User: Which surface does this nanobody cover on its target, the transcription regulator PadR N-terminal domain-containing protein from Eubacteriales?

Target: MTLPLSAPMLDLLVLSVIAEEDAYGYQIGRIIKRASATMKDSALYPILKRLQENHFVETYDRQFQGRNRKYYTITDAGRQYLAELTEEWERYRTVVDDIVKGGNLS

Starting nanobody: EVQLVESGGGLVQPGRSLTLSCAASGFTVSSSSMGWYRQAPGKQRELVAAIFPRGTYYADSVKGRFTISRDNAKNSIYLQMNSLRPEDTALYYCAAFGVPDSYKPYWGQGTQVTVSS

The two are predicted to dock like this:
């Protein structure tokens, strides 16, 4: 069973990958599939397009392994959005862990 | 259903001020990340300002002149635009980010700002 990923969670994952190092779509997709094994490449590109249209990432062309690839780089606005998503994830994770470990109805 | 309705645009002289409003329904602005974008004729849409639960962002072209804010009681965000320049002429859109169940931002219809002498 796979827990569903919300749009903010997908933004968090994608921006986290790009913020670590500029990347092209295949590289990003490979990493994201570790969290969502059922995610298809066709679902990734709308996310990247939305982030680009919102100016959280930008693109440039770069030759890699003899091929011209479209790379994504995070913007200053994207880093701010990523920081907010990271803080929300940490709060969410703490609350979920507390509930799961029990003692809620003592 | 999510809806965003912009208002407050108009024709103003350079150096003057305007306040744009964006009324939201279908979600709560208090815990949301939202922004203002603008698109001038023949140009790409650009992010002008964003407001997050814990911070704000401003594009370099408007920093120090524009201020984004929210009013939780009216479920609205605002863009205070001071020291307006002809280059600020554009259709201004309100957007909400990361709203559940959507890979696309929700956009308003836009409000026109024209800065001309």
């Amino acid at each position: 069973m796979t827990l569903p990923l919300s749009a903010p969670m997908l933004d968090l994952l994608v921006l986290s990958v790009i913020a670590e190092e500029d990347a092209y779509g295949y590289q990003i997709g490979r990493i994201i599939k570790r969290a969502s094994a059922t995610m298809k490449d066709s679902a990734l590109y709308p996310i990247l397009k939305r982030l680009q249209e919102n100016h959280f990432v930008e693109t440039y062309d770069r030759q890699f392994q003899g091929r011209n690839r479209k790379y994504y780089t995070i913007t200053d606005a994207g880093r701010q959005y990523l920081a907010e998503l990271t803080e929300e994830w940490e709060r969410y994770r703490t609350v979920v862990d507390d509930i799961v470990k029990g003692g809620n109805l003592s | 259903e999510v809806q965003l309705v912009e208002s407050g645009g108009g024709l103003v002289q350079p150096g003057r001020s305007l306040t744009l409003s964006c009324a939201a329904s279908g979600f709560t602005v208090s815990s949301s990340s939202m922004g203002w974008y603008r698109q001038a004729p023949g140009k790409q849409r650009e992010l002008v300002a964003a407001i997050f639960p814990r911070g704000t962002y401003y594009a370099d072209s408007v920093k120090g002149r524009f201020t984004i804010s929210r009013d939780n009681a009216k479920n609205s965000i605002y863009l205070q635009m001071n020291s307006l320049r002809p280059e600020d002429t554009a259709l201004y859109y309100c957007a909400a980010f990361g709203v559940p169940d959507s890979y696309k931002p929700y956009w308003g219809q836009g409000t026109q700002v024209t800065v001309s002498s």

Model: It covers a mostly helical surface, including target Arg50 to Phe56 and the helix face from Asp76 to Arg91. The binder's framework meets target Asn54 and His55, CDR2 lies along that helix, and CDR3 reaches target Arg50, Phe56 and Tyr81, among others. Numbering is sequential along each chain and follows no antibody scheme. Every structure and binding effect described here is computed, not measured.

User: What does p.Phe97Tyr do in CDR3?

Model: It gives a predicted gain and enters the parent sequence. Both rings rest against target Asn54, Phe56 and Tyr81. The added hydroxyl makes the side chain more polar, but the unchanged contacts do not explain the gain.

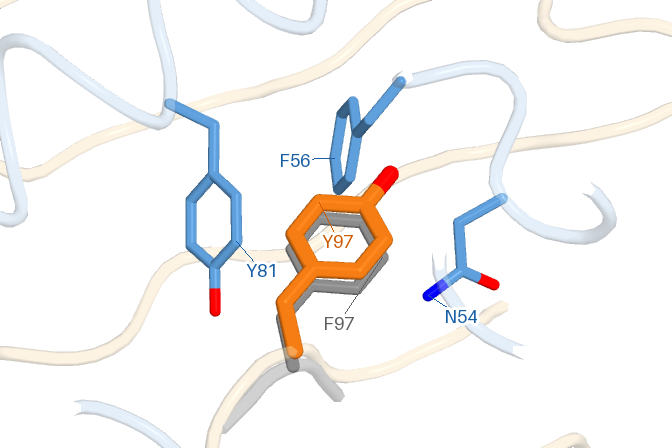
Binder p.Phe97Tyr is shown with the old side chain gray, the new one orange, and target Asn54, Phe56 and Tyr81 blue. The close-ups each come from a single predicted structure, whose polar contacts are dashed; the text counts only contacts that most of the models share.

User: And p.Ser33Tyr in CDR1?

Model: Predicted affinity decreases, so serine stays. Serine touches target Tyr81, while tyrosine also reaches Glu84 and Leu85. Elsewhere, binder Pro105 picks up target Asn54, but binder Tyr97 loses target Tyr81. The bulky ring may disturb its neighbours' fit.

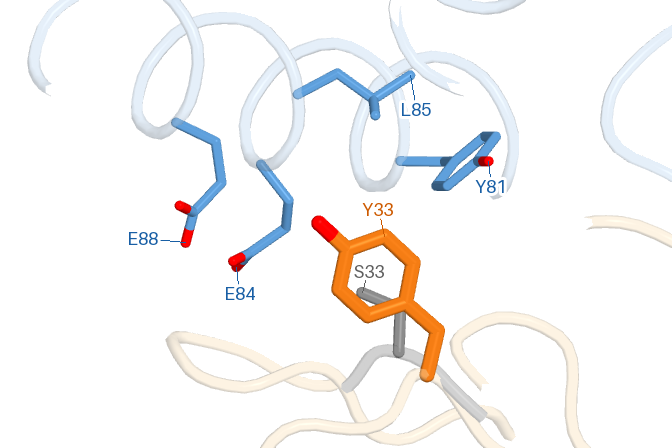
Binder p.Ser33Tyr appears beside target Tyr81, Glu84, Leu85 and Glu88.

User: How does p.Phe52Leu fare in CDR2?

Model: It brings a large predicted loss and is dropped. Phenylalanine lies against target Gln80, Tyr81 and Glu84, whereas the leucine variant cannot be placed reliably. A branched side chain may be a poor substitute for a flat ring on this helix.

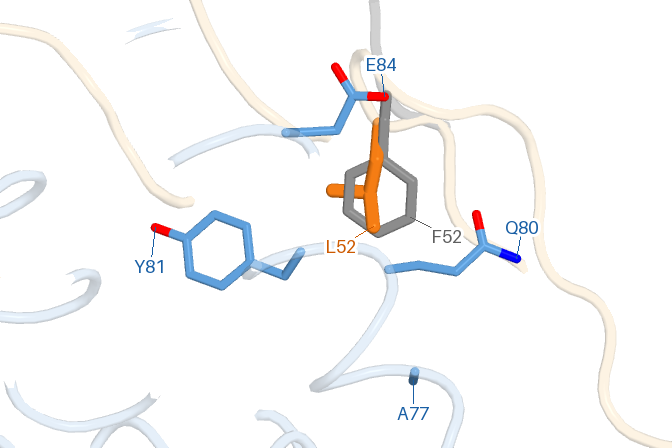
Binder p.Phe52Leu is overlaid on the earlier pose, with target Ala77, Gln80, Tyr81 and Glu84.

User: What about p.Phe52Arg?

Model: This variant is expected to be a much weaker binder, and phenylalanine stays. Arginine could in principle pair with target Glu84, yet no dependable binding arrangement emerges. Charge apparently cannot make up for the ring's packing.

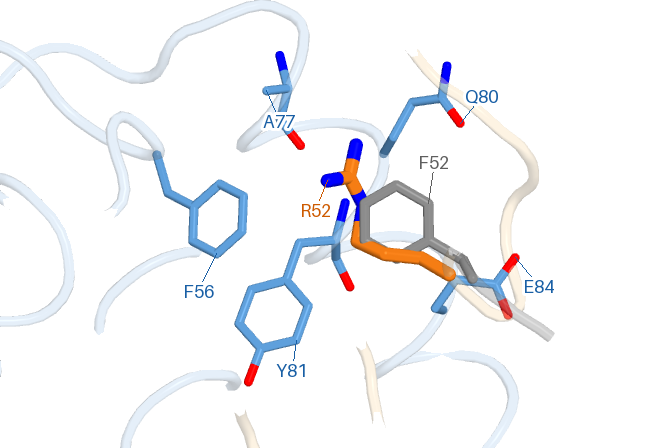
Binder p.Phe52Arg is overlaid on the earlier pose, with target Phe56, Ala77, Gln80, Tyr81 and Glu84.

User: What follows from p.Gly55Ala in CDR2?

Model: Predicted affinity is essentially unchanged, and the parent sequence keeps glycine. Glycine only grazes target Glu84, and alanine makes no lasting contact, so the methyl group seems to be tolerated without contributing.

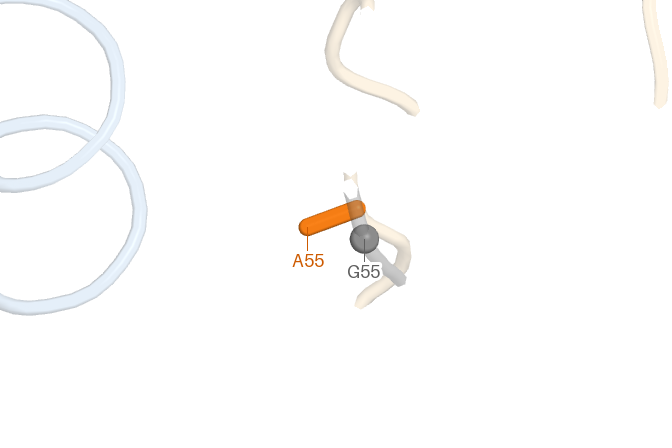
Binder p.Gly55Ala is shown with no target residue near enough to draw.

User: And p.Gly98Val in CDR3?

Model: It is far inferior by the score and is discarded. The glycine backbone forms a hydrogen bond with target Tyr81, but with valine the binder's placement becomes uncertain. Branching right beside the backbone may crowd this spot or restrict the loop's shape.

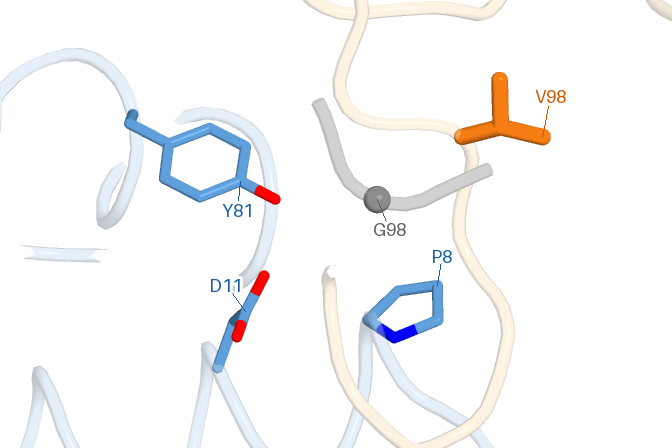
Binder p.Gly98Val is overlaid on the earlier pose, with target Pro8, Asp11 and Tyr81.

User: What happens in the round with p.Tyr97Val?

Model: There is a predicted loss, so tyrosine remains. Valine still touches target Asn54 and Phe56 but no longer reaches Tyr81. It probably fills less of this space than an aromatic ring does.

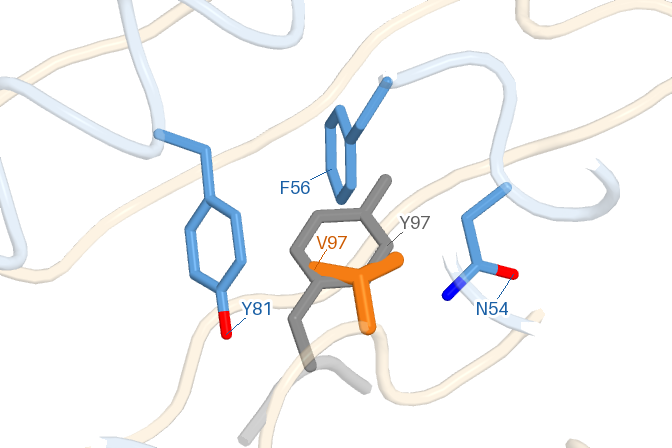
Binder p.Tyr97Val appears with target Asn54, Phe56 and Tyr81.

User: How does p.Tyr57Trp do in CDR2?

Model: Predicted affinity decreases sharply, and tyrosine is retained. It sits against target Asp76, Ala77 and Gln80, while the tryptophan variant has no trustworthy modelled position. The larger ring may not fit at this end of the helix, or the hydroxyl may be missed.

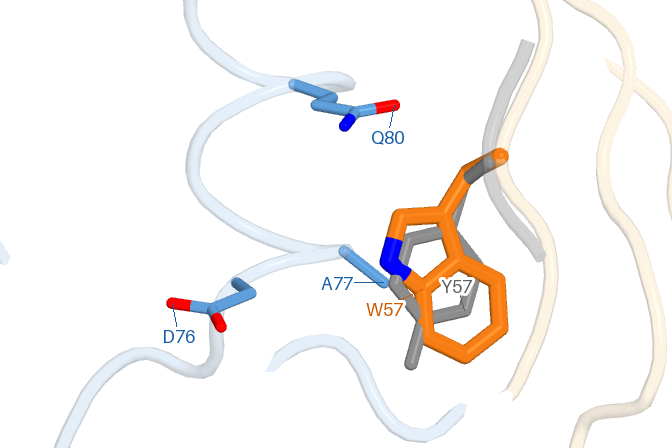
Binder p.Tyr57Trp appears with target Asp76, Ala77 and Gln80.

User: What about p.Gly98Met?

Model: It is expected to be a weaker binder, so glycine stays. The backbone hydrogen bond to target Tyr81 gives way to packing against Tyr81, Leu85 and Glu88. Flexible methionine may be easier to accommodate than valine, but lying along this helix apparently does not repay what is lost.

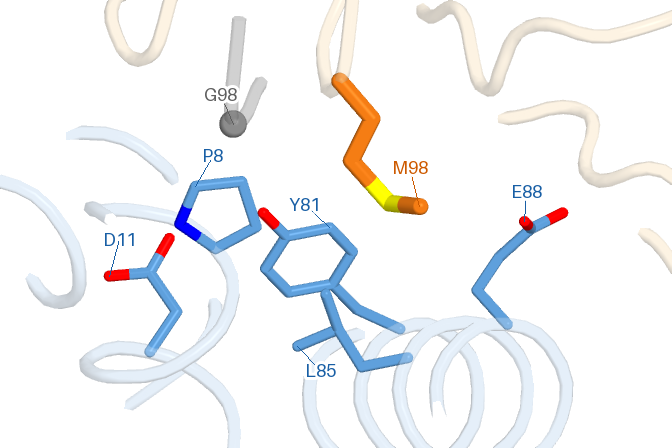
Binder p.Gly98Met is drawn with target Pro8, Asp11, Tyr81, Leu85 and Glu88.

User: And p.Arg54Trp in CDR2?

Model: The predicted loss is large, and the replacement is rejected. Binder Arg54 touches target Glu84 and Glu87, holding Glu84 through a salt bridge and a backbone hydrogen bond. Tryptophan yields no convincing complex, plausibly because a rigid, neutral ring cannot complement this acidic patch.

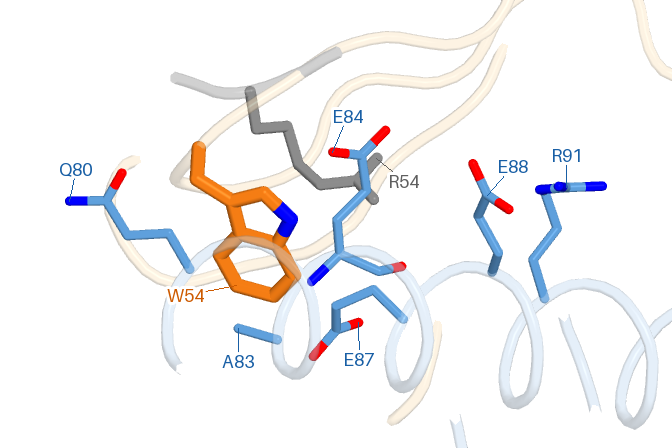
Binder p.Arg54Trp is drawn with target Gln80, Ala83, Glu84, Glu87, Glu88 and Arg91.

User: What does p.Pro105Thr do in CDR3?

Model: Predicted affinity increases, and Thr105 joins Tyr97 in the parent sequence. Proline merely brushes target Glu53, whereas threonine settles against Arg50 and Asn54 and forms a hydrogen bond with the latter. Unlike proline, it can donate hydrogen bonds, which may suit this polar patch.

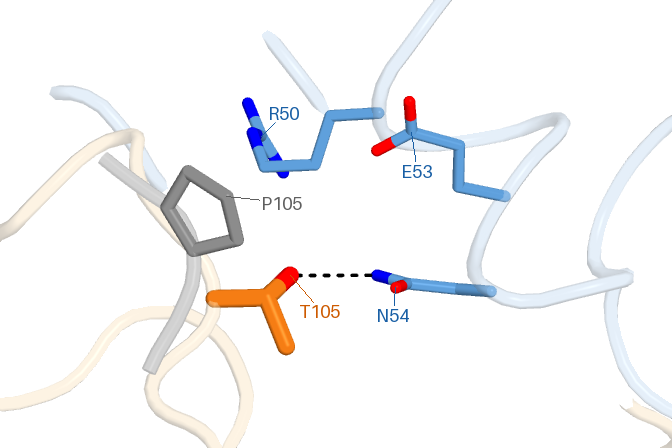
Binder p.Pro105Thr appears beside target Arg50, Glu53 and Asn54.

User: How about p.Ser33Asn?

Model: The two are about level by the score, so serine stays. Either residue touches target Tyr81. A modest polar side chain seems acceptable here, where bulky tyrosine carries a cost.

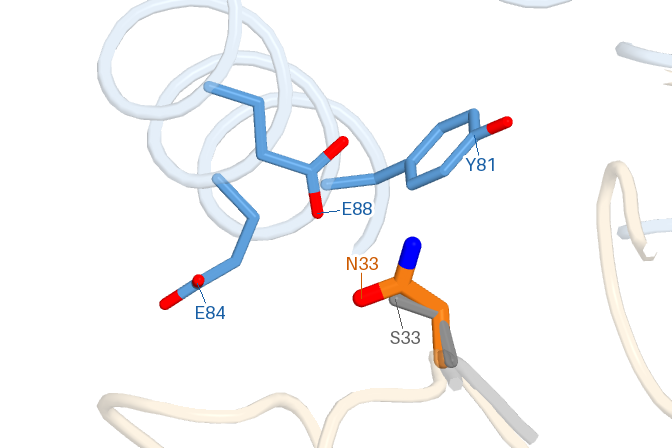
Binder p.Ser33Asn appears beside target Tyr81, Glu84 and Glu88.

User: What comes of p.Tyr97Pro?

Model: It is inferior by the score and is not kept. Like valine, proline preserves the contacts with target Asn54 and Phe56 and loses Tyr81. This again suggests a preference for an aromatic ring, though proline may also constrain the backbone.

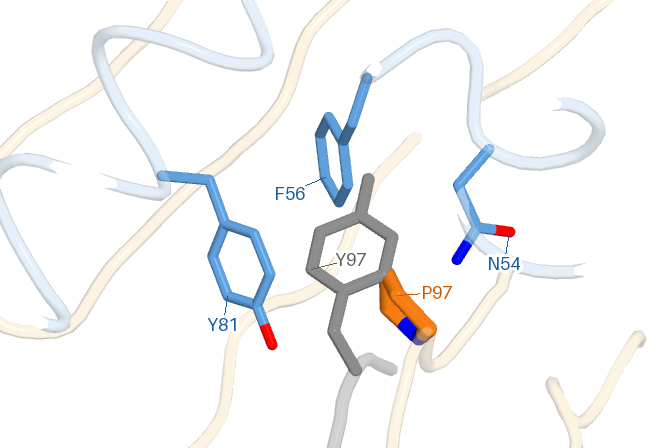
Binder p.Tyr97Pro is shown with target Asn54, Phe56 and Tyr81.

User: And the round with p.Gly98Leu?

Model: The variant is expected to be a stronger binder and becomes the parent sequence. Glycine by now only skims target Pro8 and Tyr81, while leucine nestles against Ala7, Pro8, Asp11 and Arg50. Binder Ser33 and Tyr97 both lose target Tyr81, so those contacts appear dispensable in this setting.

Leucine branches farther from the backbone than valine and meets a different patch than methionine, which may explain its advantage. However, those replacements precede Thr105, so the comparison is imperfect.

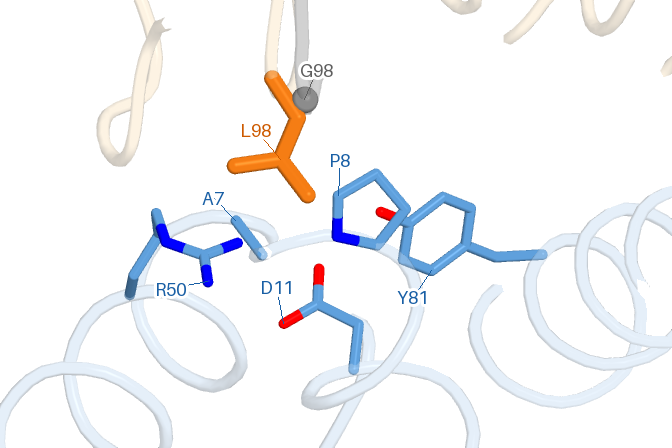
Binder p.Gly98Leu is shown with target Ala7, Pro8, Asp11, Arg50 and Tyr81.

User: What does p.Phe52Lys do?

Model: Predicted affinity decreases steeply, so phenylalanine remains. Its fit against target Gln80, Tyr81 and Glu84 gives way to a complex too uncertain to interpret. Together with leucine and arginine, lysine points to a need for the flat aromatic face.

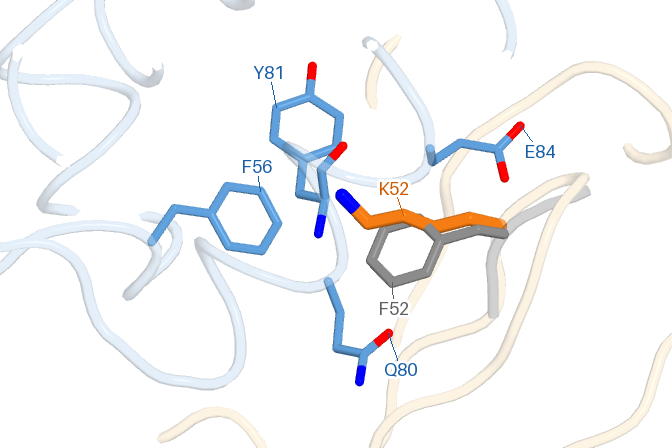
Binder p.Phe52Lys is overlaid on the earlier pose, with target Phe56, Gln80, Tyr81 and Glu84.

User: And p.Gly55Arg?

Model: Predicted affinity holds roughly steady, and glycine is kept. Glycine has no persistent contact here. Arginine touches target Gln80 and Ala83, forms a hydrogen bond with the Ala83 backbone, and makes salt bridges with Glu84 and Glu87. Binder Phe52 also gains target Phe56. The cost of immobilizing arginine and stripping water from its charge may cancel these additions.

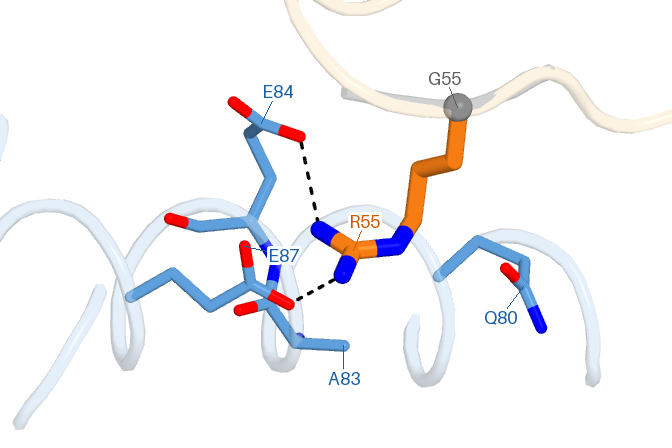
Binder p.Gly55Arg is drawn with target Gln80, Ala83, Glu84 and Glu87.

User: Which design is best overall?

Model: The one carrying p.Phe97Tyr, p.Pro105Thr and p.Gly98Leu, all in CDR3. It is far superior to the start by the score, and its interface is predicted with confidence.

Final nanobody: EVQLVESGGGLVQPGRSLTLSCAASGFTVSSSSMGWYRQAPGKQRELVAAIFPRGTYYADSVKGRFTISRDNAKNSIYLQMNSLRPEDTALYYCAAYLVPDSYKTYWGQGTQVTVSS

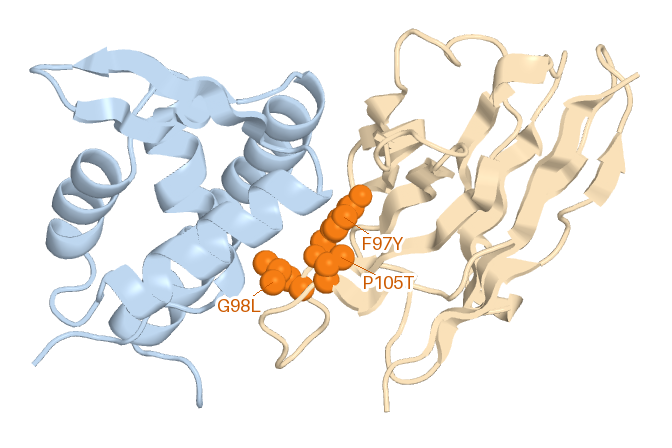
The final complex shows the target pale blue and the binder pale orange, with side chains that differ from the start as orange spheres.

User: What does this target want from a binder?

Model: The predictions favor keeping the CDR2 anchors: aromatic Phe52 against target Gln80, Tyr81 and Glu84, Tyr57 against target Asp76, Ala77 and Gln80, and positively charged Arg54 among target Glu84, Glu87 and Glu88. Binder framework residues Tyr37, Arg45 and Leu47 cover target Asn54 and His55, though no round tests them.

In CDR3, they favor tyrosine at 97 against target Asn54 and Phe56, leucine at 98 reaching the patch around target Pro8, and threonine at 105 hydrogen bonding to target Asn54.

They disfavor leucine or a positive side chain at binder position 52, tryptophan at 54 or 57, tyrosine at 33, valine or proline at 97, and, in the setting tried, valine or methionine at 98. Position 55 tolerates alanine or arginine without a predicted gain, so added contacts alone are no reason to keep a replacement.